# Residue replacements in a minibinder for an Agromyces response regulator

The target was a response regulator transcription factor from Agromyces.

Target sequence: MTSPESTSESSGPVVVVDDHPLVRRAIVAALIQGGLPALECSVPNPDAAAAWIATLRPGSVVLDIDLGRGFEDAGRLITPILVAAGWRVIILTGNRDRETLGACLAAGAAGWVGKDHPLDEIVALIRRAVAGDEIVSYDERVRALALFREGAAGASRLALLSPREREVLDKIFEGLSAQEIAAEFIVSVHTVRTQIKSVLRKLQVPSQLSAVALVRHLQH

Starting binder sequence: SEGPLSEGELEAAVAELRKRLKTLEREIRDKDTSQEELESKLDTIREKAKEYQEKNDSEALYKIFKKLARARKVLDQIAEGGDFDYDFDD

A model of the two together, with the target as the first chain:
């Protein structure tokens, strides 16, 4: 019989937050069967979910990034709130891109578990993460954080463009040549080429194709 | 239940939870009730408040969660052998 006064993180609850009832219940049932004090959270508003979680002694939260309509990124956004409240946050993800997972790590998440694993494997990874084990390799963590930081840096560089430079970038994104842009803006082709060079320099990308790729990435 | 509470039903539910919470706060302050009984009462209020919030997104219920979180922290401090002087009336 284990002491209820243990100070380990295993003494707190494991709260599962997911808007898919069957997935949520299956994970909770398997965690309970494995001896962990697991609880469901189906509170639809993420801020209210975080506030309800705060009424418990801190333990671990298994948190889906996408909590449904209007809350598709809410799990990422409430991660820092939960971490600041003393919770260990383990991200549960379907096919979330690595940049978003990097944002979760930067906010203090302990790691992530893919929903594409069999249930018993998902549960085993959650149990390891609750116990404090690293469940995401060092290389995967570094890659995810690098992608997040590159995305944040890219958005910052985009904000440095002048209004005219932003207009030029928009036309490049639409597929217009320098000649077509010059005709549309009623300026010389040399003026447009100078503006394109300034856009590429400020965005720190080597080509118009790279600039288009950056804008597509930031739009998602 | 099968649907969101009406506005009047929600107001009554919130009023009931507030009464239970004030009673709990007084019992914590009076120090006549066991730690186990106080924690059980807190758990009951928390579970009922969660049930209502799942049906109705409510600012009043969010505020009840905040007071419950403070009560839990006070009970943890008492269990660790500390004193408490926090005012629950904020």
């Amino acid at each position: 019989m284990t002491s209820p006064e243990s100070t380990s993180e295993s003494s707190g609850p494991v709260v599962v937050v997911d808007d898919h009832p069957l997935v949520r219940r299956a994970i909770v049932a398997a965690l309970i069967q494995g001896g962990l004090p697991a609880l469901e959270c189906s509170v639809p508003n993420p801020d209210a979910a975080a506030a309800w979680i705060a009424t418990l002694r801190p333990g671990s939260v298994v948190l889906d990034i996408d909590l449904g309509r209007g809350f598709e990124d809410a799990g990422r956004l409430i991660t820092p709130i939960l971490v600041a409240a003393g919770w260990r946050v383990i991200i549960l993800t379907g096919n979330r891109d690595r940049e978003t997972l990097g944002a979760c790590l930067a906010a203090g998440a302990a790691g992530w578990v893919g929903k594409d694993h069999p249930l018993d494997e998902i549960v085993a990874l959650i149990r390891r993460a609750v116990a404090g084990d690293e469940i995401v390799s060092y290389d995967e963590r570094v890659r995810a954080l690098a992608l997040f930081r590159e995305g944040a840096a890219g958005a910052s560089r985009l904000a440095l463009l002048s209004p005219r430079e932003r207009e030029v970038l928009d036309k490049i994104f639409e597929g217009l040549s320098a000649q077509e842009i010059a005709a549309e803006f009623i300026v010389s082709v040399h003026t447009v080429r100078t503006q394109i060079k300034s856009v590429l320099r400020k965005l720190q990308v080597p080509s118009q194709l790279s600039a288009v790729a950056l804008v597509r990435h930031l739009q998602h | 239940s099968e649907g969101p509470l009406s506005e009047g039903e929600l107001e009554a539910a919130v009023a009931e939870l507030r009464k239970r919470l004030k009673t709990l706060e007084r019992e914590i302050r009076d120090k006549d009730t066991s730690q186990e009984e106080l924690e059980s009462k807190l758990d009951t209020i928390r579970e009922k408040a969660k049930e209502y919030q799942e049906k109705n997104d409510s600012e009043a219920l969010y505020k009840i969660f905040k007071k419950l979180a403070r009560a839990r922290k006070v009970l943890d401090q008492i269990a660790e052998g500390g004193d408490f002087d926090y005012d629950f009336d904020d």

All structures and binding effects were predicted by assessing computer-generated interfaces, and none was measured.

## Round 1: Phe65Tyr

Phe65Tyr, in the binder's third helix, was predicted to be harmless but brought no gain, so the parent sequence stayed. Phenylalanine had rested against target Ala51, Trp52 and Thr55. Tyrosine kept Ala51 and Trp52 but left Thr55, which binder Arg72 now touched. Preserving the aromatic ring probably made the added hydroxyl tolerable.

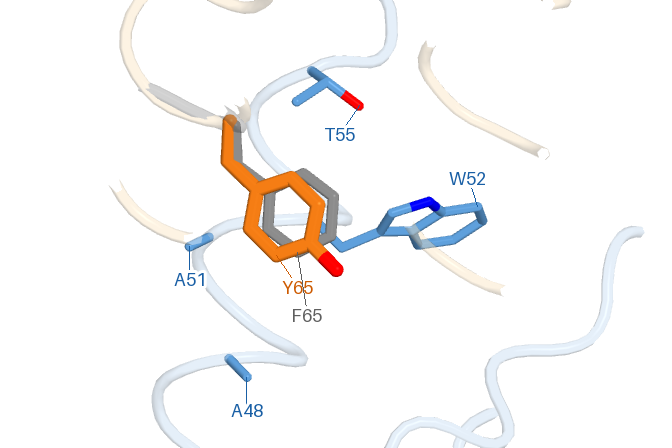
Phe65Tyr beside target Ala48, Ala51, Trp52 and Thr55, with the old side chain gray, the new one orange and target residues blue. Here and below, any dashes link polar atoms that lie close in one sampled model; a bond that most other predictions lack is treated as absent in the text.

## Round 2: Arg46Gln

Arg46Gln, in the second helix, was predicted to be very harmful and was discarded. Arginine had lain against target Thr55 and Leu56, whereas the glutamine variant could not be placed reliably on the target. The site may have needed arginine's longer reach, its charge or both.

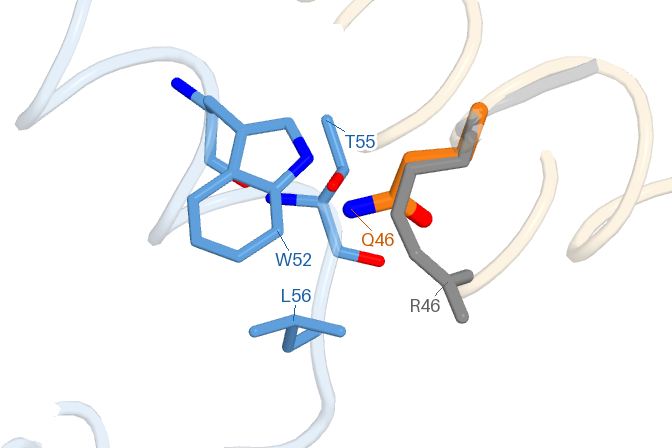
Arg46Gln, overlaid on the parent's pose, near target Trp52, Thr55 and Leu56.

## Round 3: Glu54Pro and Asp76Glu

Together, Glu54Pro and Asp76Glu were predicted to be severely harmful, and both were dropped. In the second helix, Glu54 had hydrogen-bonded to target Ser42 and touched Val43. In the third, Asp76 had formed a salt bridge with target Arg57. No dependable binding mode remained. Proline could have distorted the helix, and the longer glutamate could have misplaced the charge, but the effects were not separated.

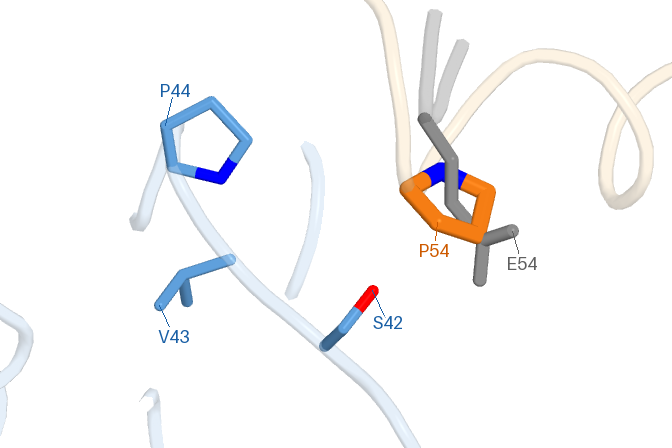
Glu54Pro beside target Ser42, Val43 and Pro44.

## Round 4: Glu47Tyr

Glu47Tyr, in the second helix, was predicted to be helpful and entered the parent sequence. Glutamate had only grazed target Trp52, and tyrosine made no lasting contact with the target. Nearby, binder Arg46 gained a hydrogen bond to the backbone of target Thr55, and binder Gln53 reached target Val43. Any benefit therefore seemed indirect.

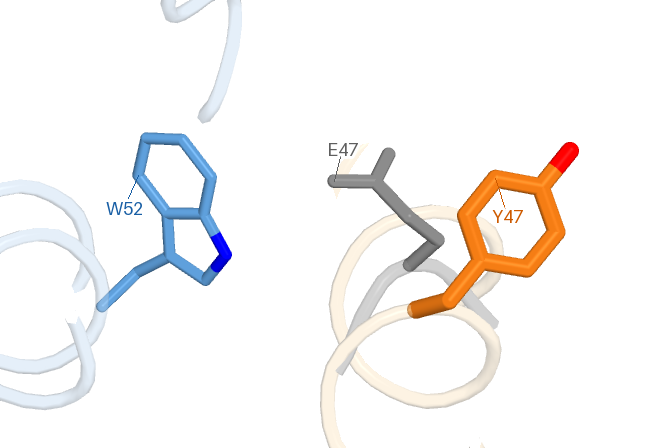
Glu47Tyr near target Trp52.

## Round 5: Lys50Leu

Lys50Leu, also in the second helix, was predicted to be harmful and was not kept. Lysine had both leaned on target Trp52 and hydrogen-bonded to the backbone of target Glu40. With leucine, the binder's placement became uncertain. A shorter, purely hydrocarbon side chain presumably could not serve a site that offered both a ring and polar backbone atoms.

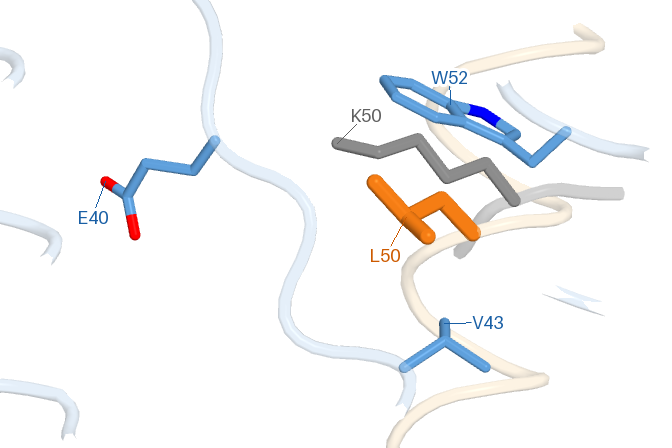
Lys50Leu near target Glu40, Val43 and Trp52.

## Round 6: Ala69Tyr

In the third helix, Ala69Tyr was predicted to be helpful and was carried forward. Alanine had touched target Ala54 and Thr55, while tyrosine met only Ala54. Binder Arg46 gained hydrogen bonds with target Trp52 and Thr55, and binder Glu54 with the backbone of target Ser42, although binder Arg72 left target Leu56. The larger ring may have settled the helices into a better position.

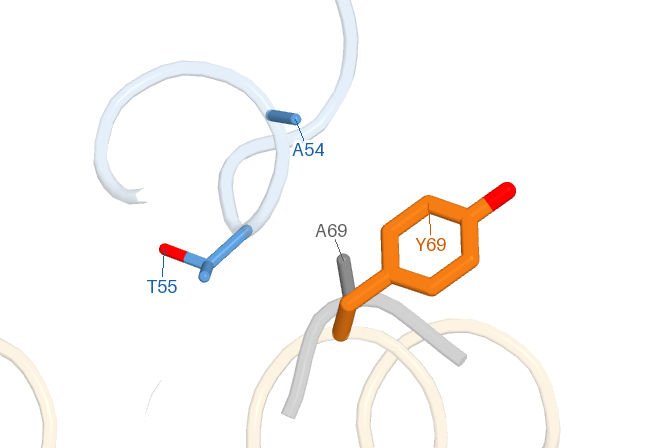
Ala69Tyr beside target Ala54 and Thr55.

## Round 7: Phe65Leu and Val74Ala

The third-helix pair Phe65Leu and Val74Ala was predicted to be highly harmful, leaving the parent sequence unchanged. Phe65 had covered target Ala48, Ala51 and Trp52, while Val74 had no persistent target contact. The variant found no convincing fit. Losing the broad ring was a plausible cause, although shrinking Val74 might also have loosened the binder's own fold.

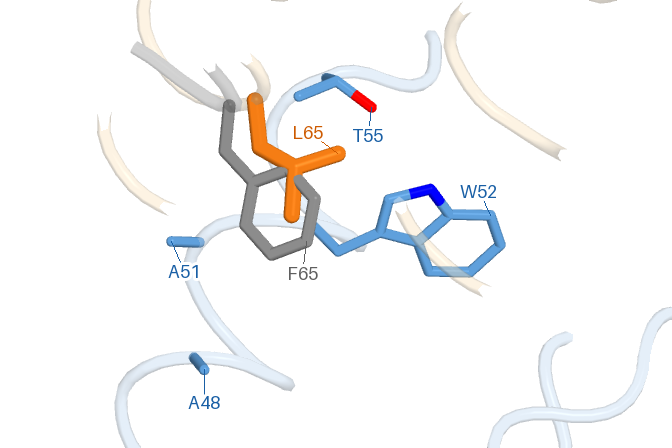
Phe65Leu, overlaid on the parent's pose, near target Ala48, Ala51, Trp52 and Thr55.

## Round 8: Lys50Tyr and Gln53Ala

Lys50Tyr with Gln53Ala, both in the second helix, was predicted to be helpful, and the pair joined the parent sequence. Tyr50 gave up lysine's bond to target Glu40 but kept Trp52, spread across Cys41 and Val43, and hydrogen-bonded to the backbone and side chain of Ser42. Ala53 retained glutamine's contact with target Val43 but not Ala48. Binder Arg46 and Glu54 each lost some interactions.

Unlike leucine, tyrosine offered a polar tip as well as a nonpolar surface, and alanine may have made room for it. Neither replacement could be credited alone.

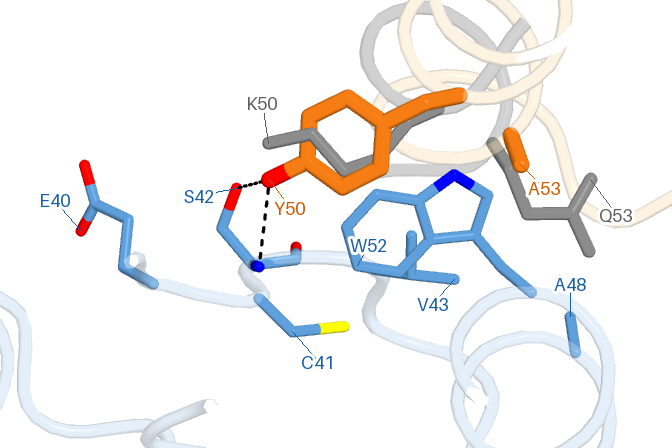
Lys50Tyr and Gln53Ala among target Glu40, Cys41, Ser42, Val43, Ala48 and Trp52.

## Round 9: Glu54Leu and Arg72Val

Combining Glu54Leu with Arg72Val was predicted to be strongly harmful, and neither was retained. Leu54 touched target Ser42 and Val43 but lacked glutamate's hydrogen bond to Ser42. In the third helix, Arg72 had bonded to the backbone of target Ala54 and Leu56 and lain along Arg57, whereas valine reached only Thr55. The salt bridges from binder Glu39 and Asp76 to target Arg57 also disappeared. Nonpolar contact apparently could not make up for these polar links.

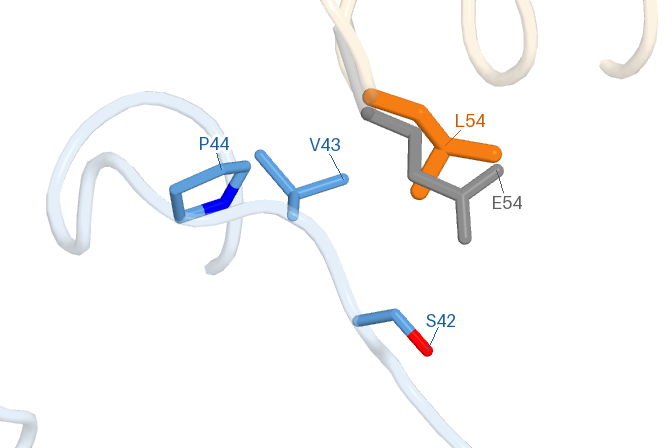
Glu54Leu beside target Ser42, Val43 and Pro44.

## Round 10: Glu39Arg and Tyr50Asp

Glu39Arg and Tyr50Asp, in the second helix, were jointly predicted to be very harmful and were rejected. Glu39 had paired with target Arg57, and Tyr50 had spanned target Cys41, Ser42, Val43 and Trp52. The resulting complex was poorly defined. Arginine would bring like charges together, and aspartate would put a short, charged group in place of a broad ring. Either could have been responsible.

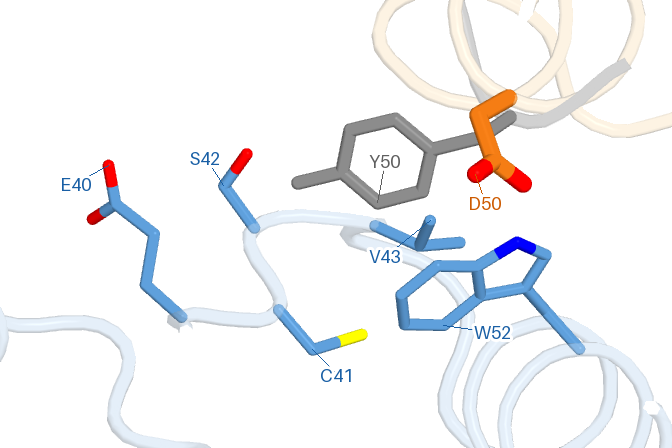
Tyr50Asp, overlaid on the parent's pose, near target Glu40, Cys41, Ser42, Val43 and Trp52.

## Round 11: Leu68Gln

On its own, Leu68Gln in the third helix was predicted to be severely harmful, so leucine stayed. It had pressed against target Thr55, and with glutamine no trustworthy arrangement emerged. A polar amide may have been a poor partner for threonine's methyl group, or may have disturbed packing within the binder.

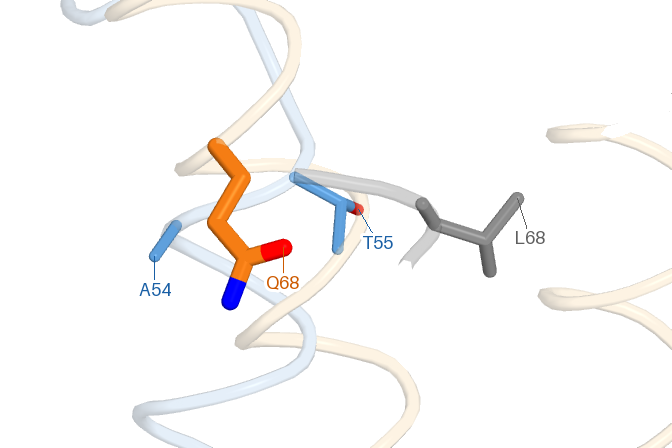
Leu68Gln, overlaid on the parent's pose, near target Ala54 and Thr55.

## Round 12: Tyr62Leu and Phe65Val

The third-helix replacements Tyr62Leu and Phe65Val were predicted to be highly harmful together and were set aside. Tyr62 had contacted target Ala51, and Phe65 had contacted Ala48, Ala51 and Trp52. Without these rings, the binder could not be positioned with confidence. As in round 7, this was consistent with a need for an aromatic residue at position 65, though a second replacement again clouded the inference.

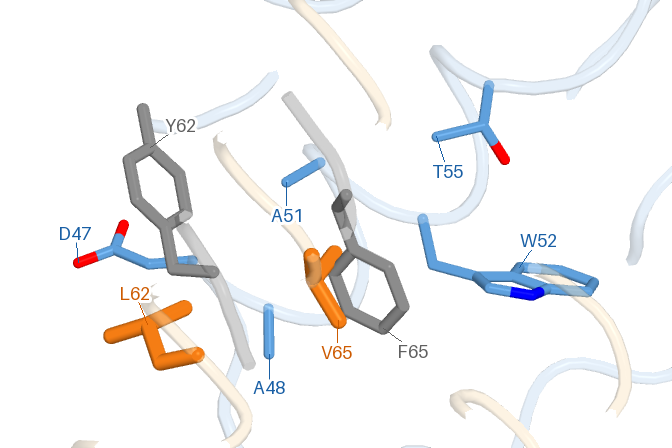
Phe65Val and Tyr62Leu near target Asp47, Ala48, Ala51, Trp52 and Thr55.

## Round 13: Arg72Val

Arg72Val alone was predicted to be strongly harmful and was discarded. Valine again touched only target Thr55, losing arginine's hydrogen bonds to the backbone of target Ala54 and Leu56 and its contact with Arg57. A short side chain with no hydrogen-bond donor probably could not secure this end of the target helix. This replacement could thus have accounted for much of the loss in round 9.

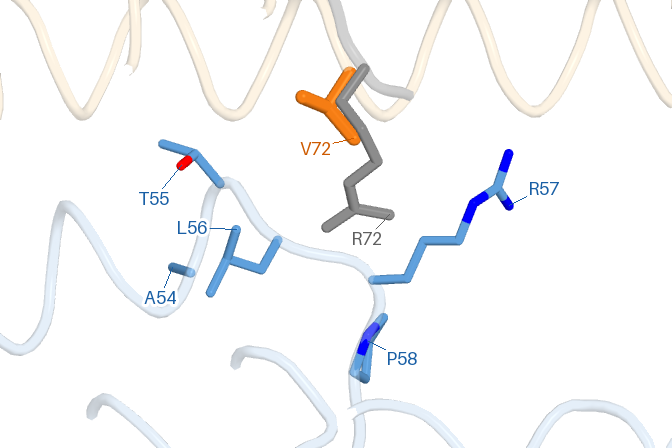
Arg72Val beside target Ala54, Thr55, Leu56, Arg57 and Pro58.

## Round 14: Glu54Gln

Glu54Gln was predicted to be harmless, with no clear advantage, and the parent sequence kept glutamate. Glutamine preserved the hydrogen bond to target Ser42, though with less packing. Binder Tyr62 moved from target Ala51 to Ala48 and bonded to Asn45, while binder Arg72 regained contact with target Leu56. Hydrogen bonding seemed to matter more than negative charge at position 54.

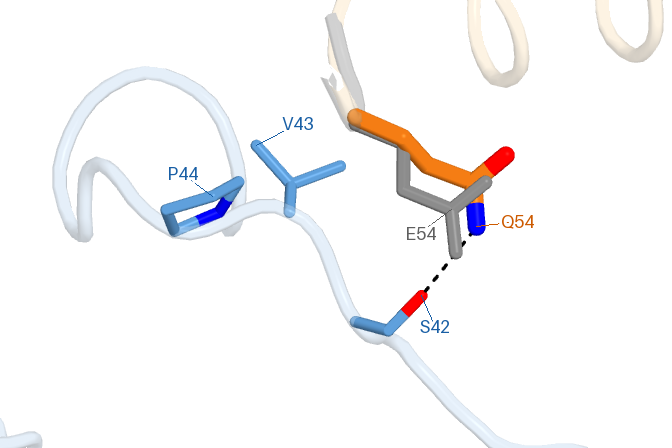
Glu54Gln beside target Ser42, Val43 and Pro44.

## Round 15: Arg46Thr and Tyr50Phe

Arg46Thr plus Tyr50Phe was predicted to be very harmful and went no further. Arg46 had stretched across target Trp52, Thr55 and Leu56, and Tyr50 had hydrogen-bonded to target Ser42. The variant lacked a reliable docking position. Phenylalanine kept the ring but removed the hydroxyl. Since shortening Arg46 had already been damaging in round 2, however, the hydroxyl's importance remained unresolved.

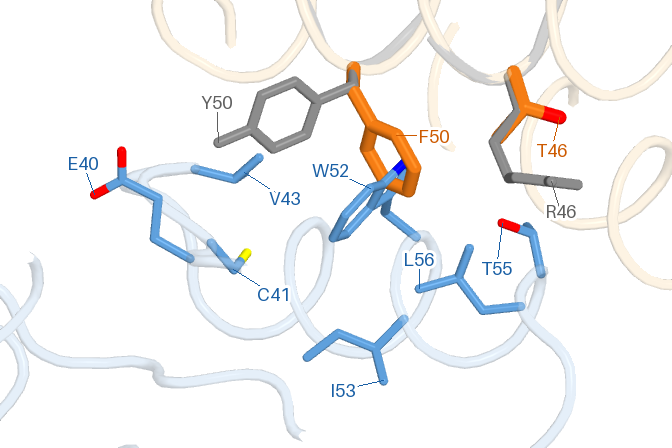
Tyr50Phe and Arg46Thr, overlaid on the parent's pose, near target Cys41, Val43, Trp52, Thr55 and Leu56.

## Round 16: Ala53Gly and Asp76Asn

Made together, Ala53Gly and Asp76Asn were predicted to be severely harmful, and the parent sequence stood. Ala53 had touched target Val43, and Asp76 had paired with target Arg57. No well-defined interface was obtained. Glycine removed a methyl group and tends to destabilize helices, while asparagine removed the charge needed for a salt bridge. Either or both may have mattered.

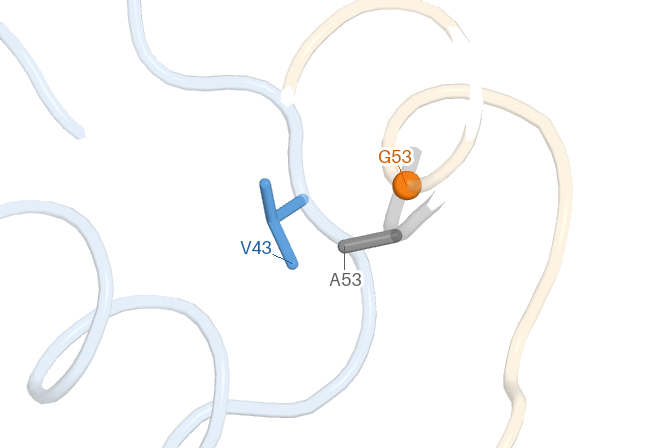
Ala53Gly near target Val43.

## Round 17: Ala53Gln and Tyr69Ala

Ala53Gln and Tyr69Ala, which restored two starting residues, were predicted to be highly harmful and were not adopted. Gln53 still met target Val43, and Ala69 touched target Thr55 as well as Ala54. However, binder Arg72 lost its bonds to the backbone of target Ala54 and Leu56 and sat near the like charge of Arg57. Binder loop residue Asp57 also stopped packing against target Asn45. The damage seemed to lie in these surrounding shifts.

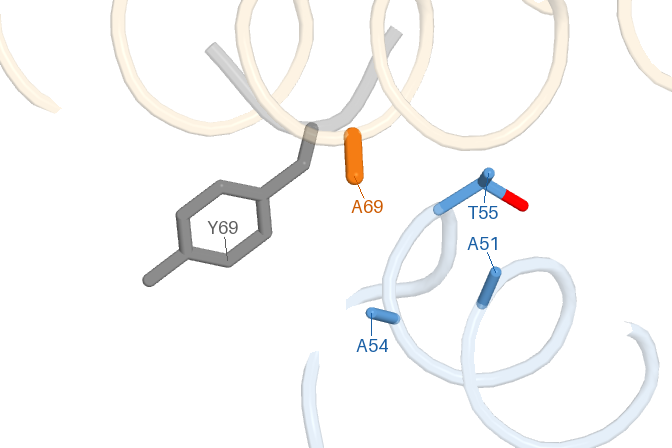
Tyr69Ala beside target Ala51, Ala54 and Thr55.

## Round 18: Glu25Arg and Tyr62Val

Glu25Arg with Tyr62Val was predicted to be helpful, and both entered the parent sequence. Position 25, in the first helix, made no sustained target contact before or after. Val62 touched target Ala48, whereas tyrosine had touched Ala51. Binder Phe65 left Ala48, and binder Arg72 gained a hydrogen bond to the backbone of target Thr55. The contacts did not reveal which replacement helped, but a ring at position 62 appeared dispensable, pointing toward Phe65Val as the problem in round 12.

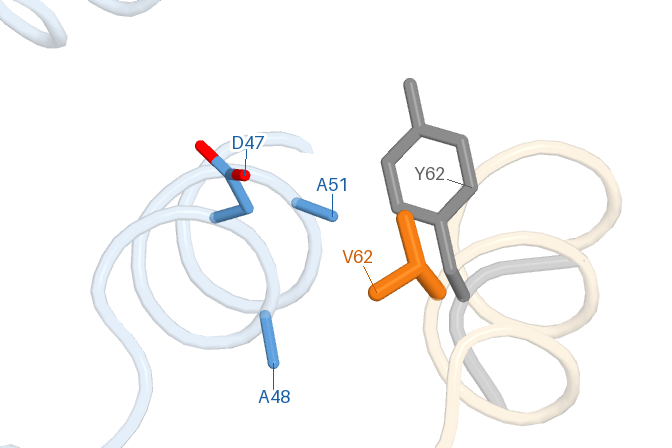
Tyr62Val beside target Asp47, Ala48 and Ala51.

## The resulting design

The best design carried Glu25Arg, Glu47Tyr, Lys50Tyr, Gln53Ala, Tyr62Val and Ala69Tyr. It was predicted to be far better than the starting binder, with a confidently modelled interface.

Final binder sequence: SEGPLSEGELEAAVAELRKRLKTLRREIRDKDTSQEELESKLDTIRYKAYEYAEKNDSEALVKIFKKLYRARKVLDQIAEGGDFDYDFDD

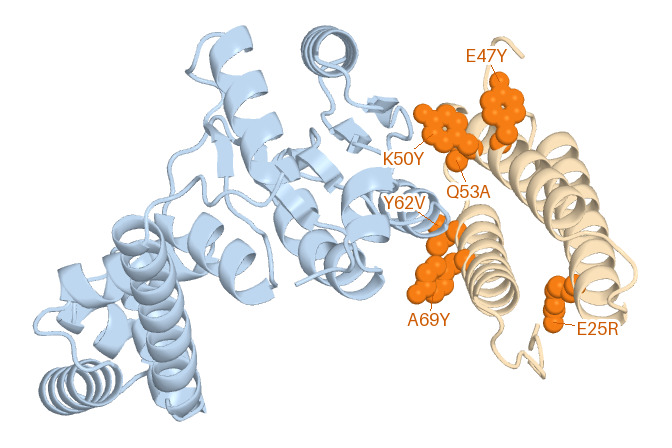
The whole final complex, with the target pale blue, the binder pale orange and side chains that differ from the start as orange spheres.

## What this target wanted from a binder

The predictions favored covering the target helix around Ala51, Trp52 and Thr55 with an aromatic ring at binder position 65, leucine at 68 and arginine at 46. Binder Arg72 fastened that helix's end through hydrogen bonds to the target backbone, while the acidic binder residues Glu39 and Asp76 paired with target Arg57.

Along target Ser42 and Val43, the favored combination was tyrosine at binder position 50, alanine at 53 and a hydrogen-bonding glutamate or glutamine at 54, with binder Asp57 bonding to target Asn45. Tyrosines at binder positions 47 and 69 seemed to help indirectly, and valine sufficed at 62.

The clearest replacements to avoid, each predicted to be harmful alone, were Arg46Gln, Lys50Leu, Leu68Gln and Arg72Val. Paired replacements argued less directly against removing the ring at 65, altering the acids facing target Arg57, or putting proline or glycine into the binder's second helix.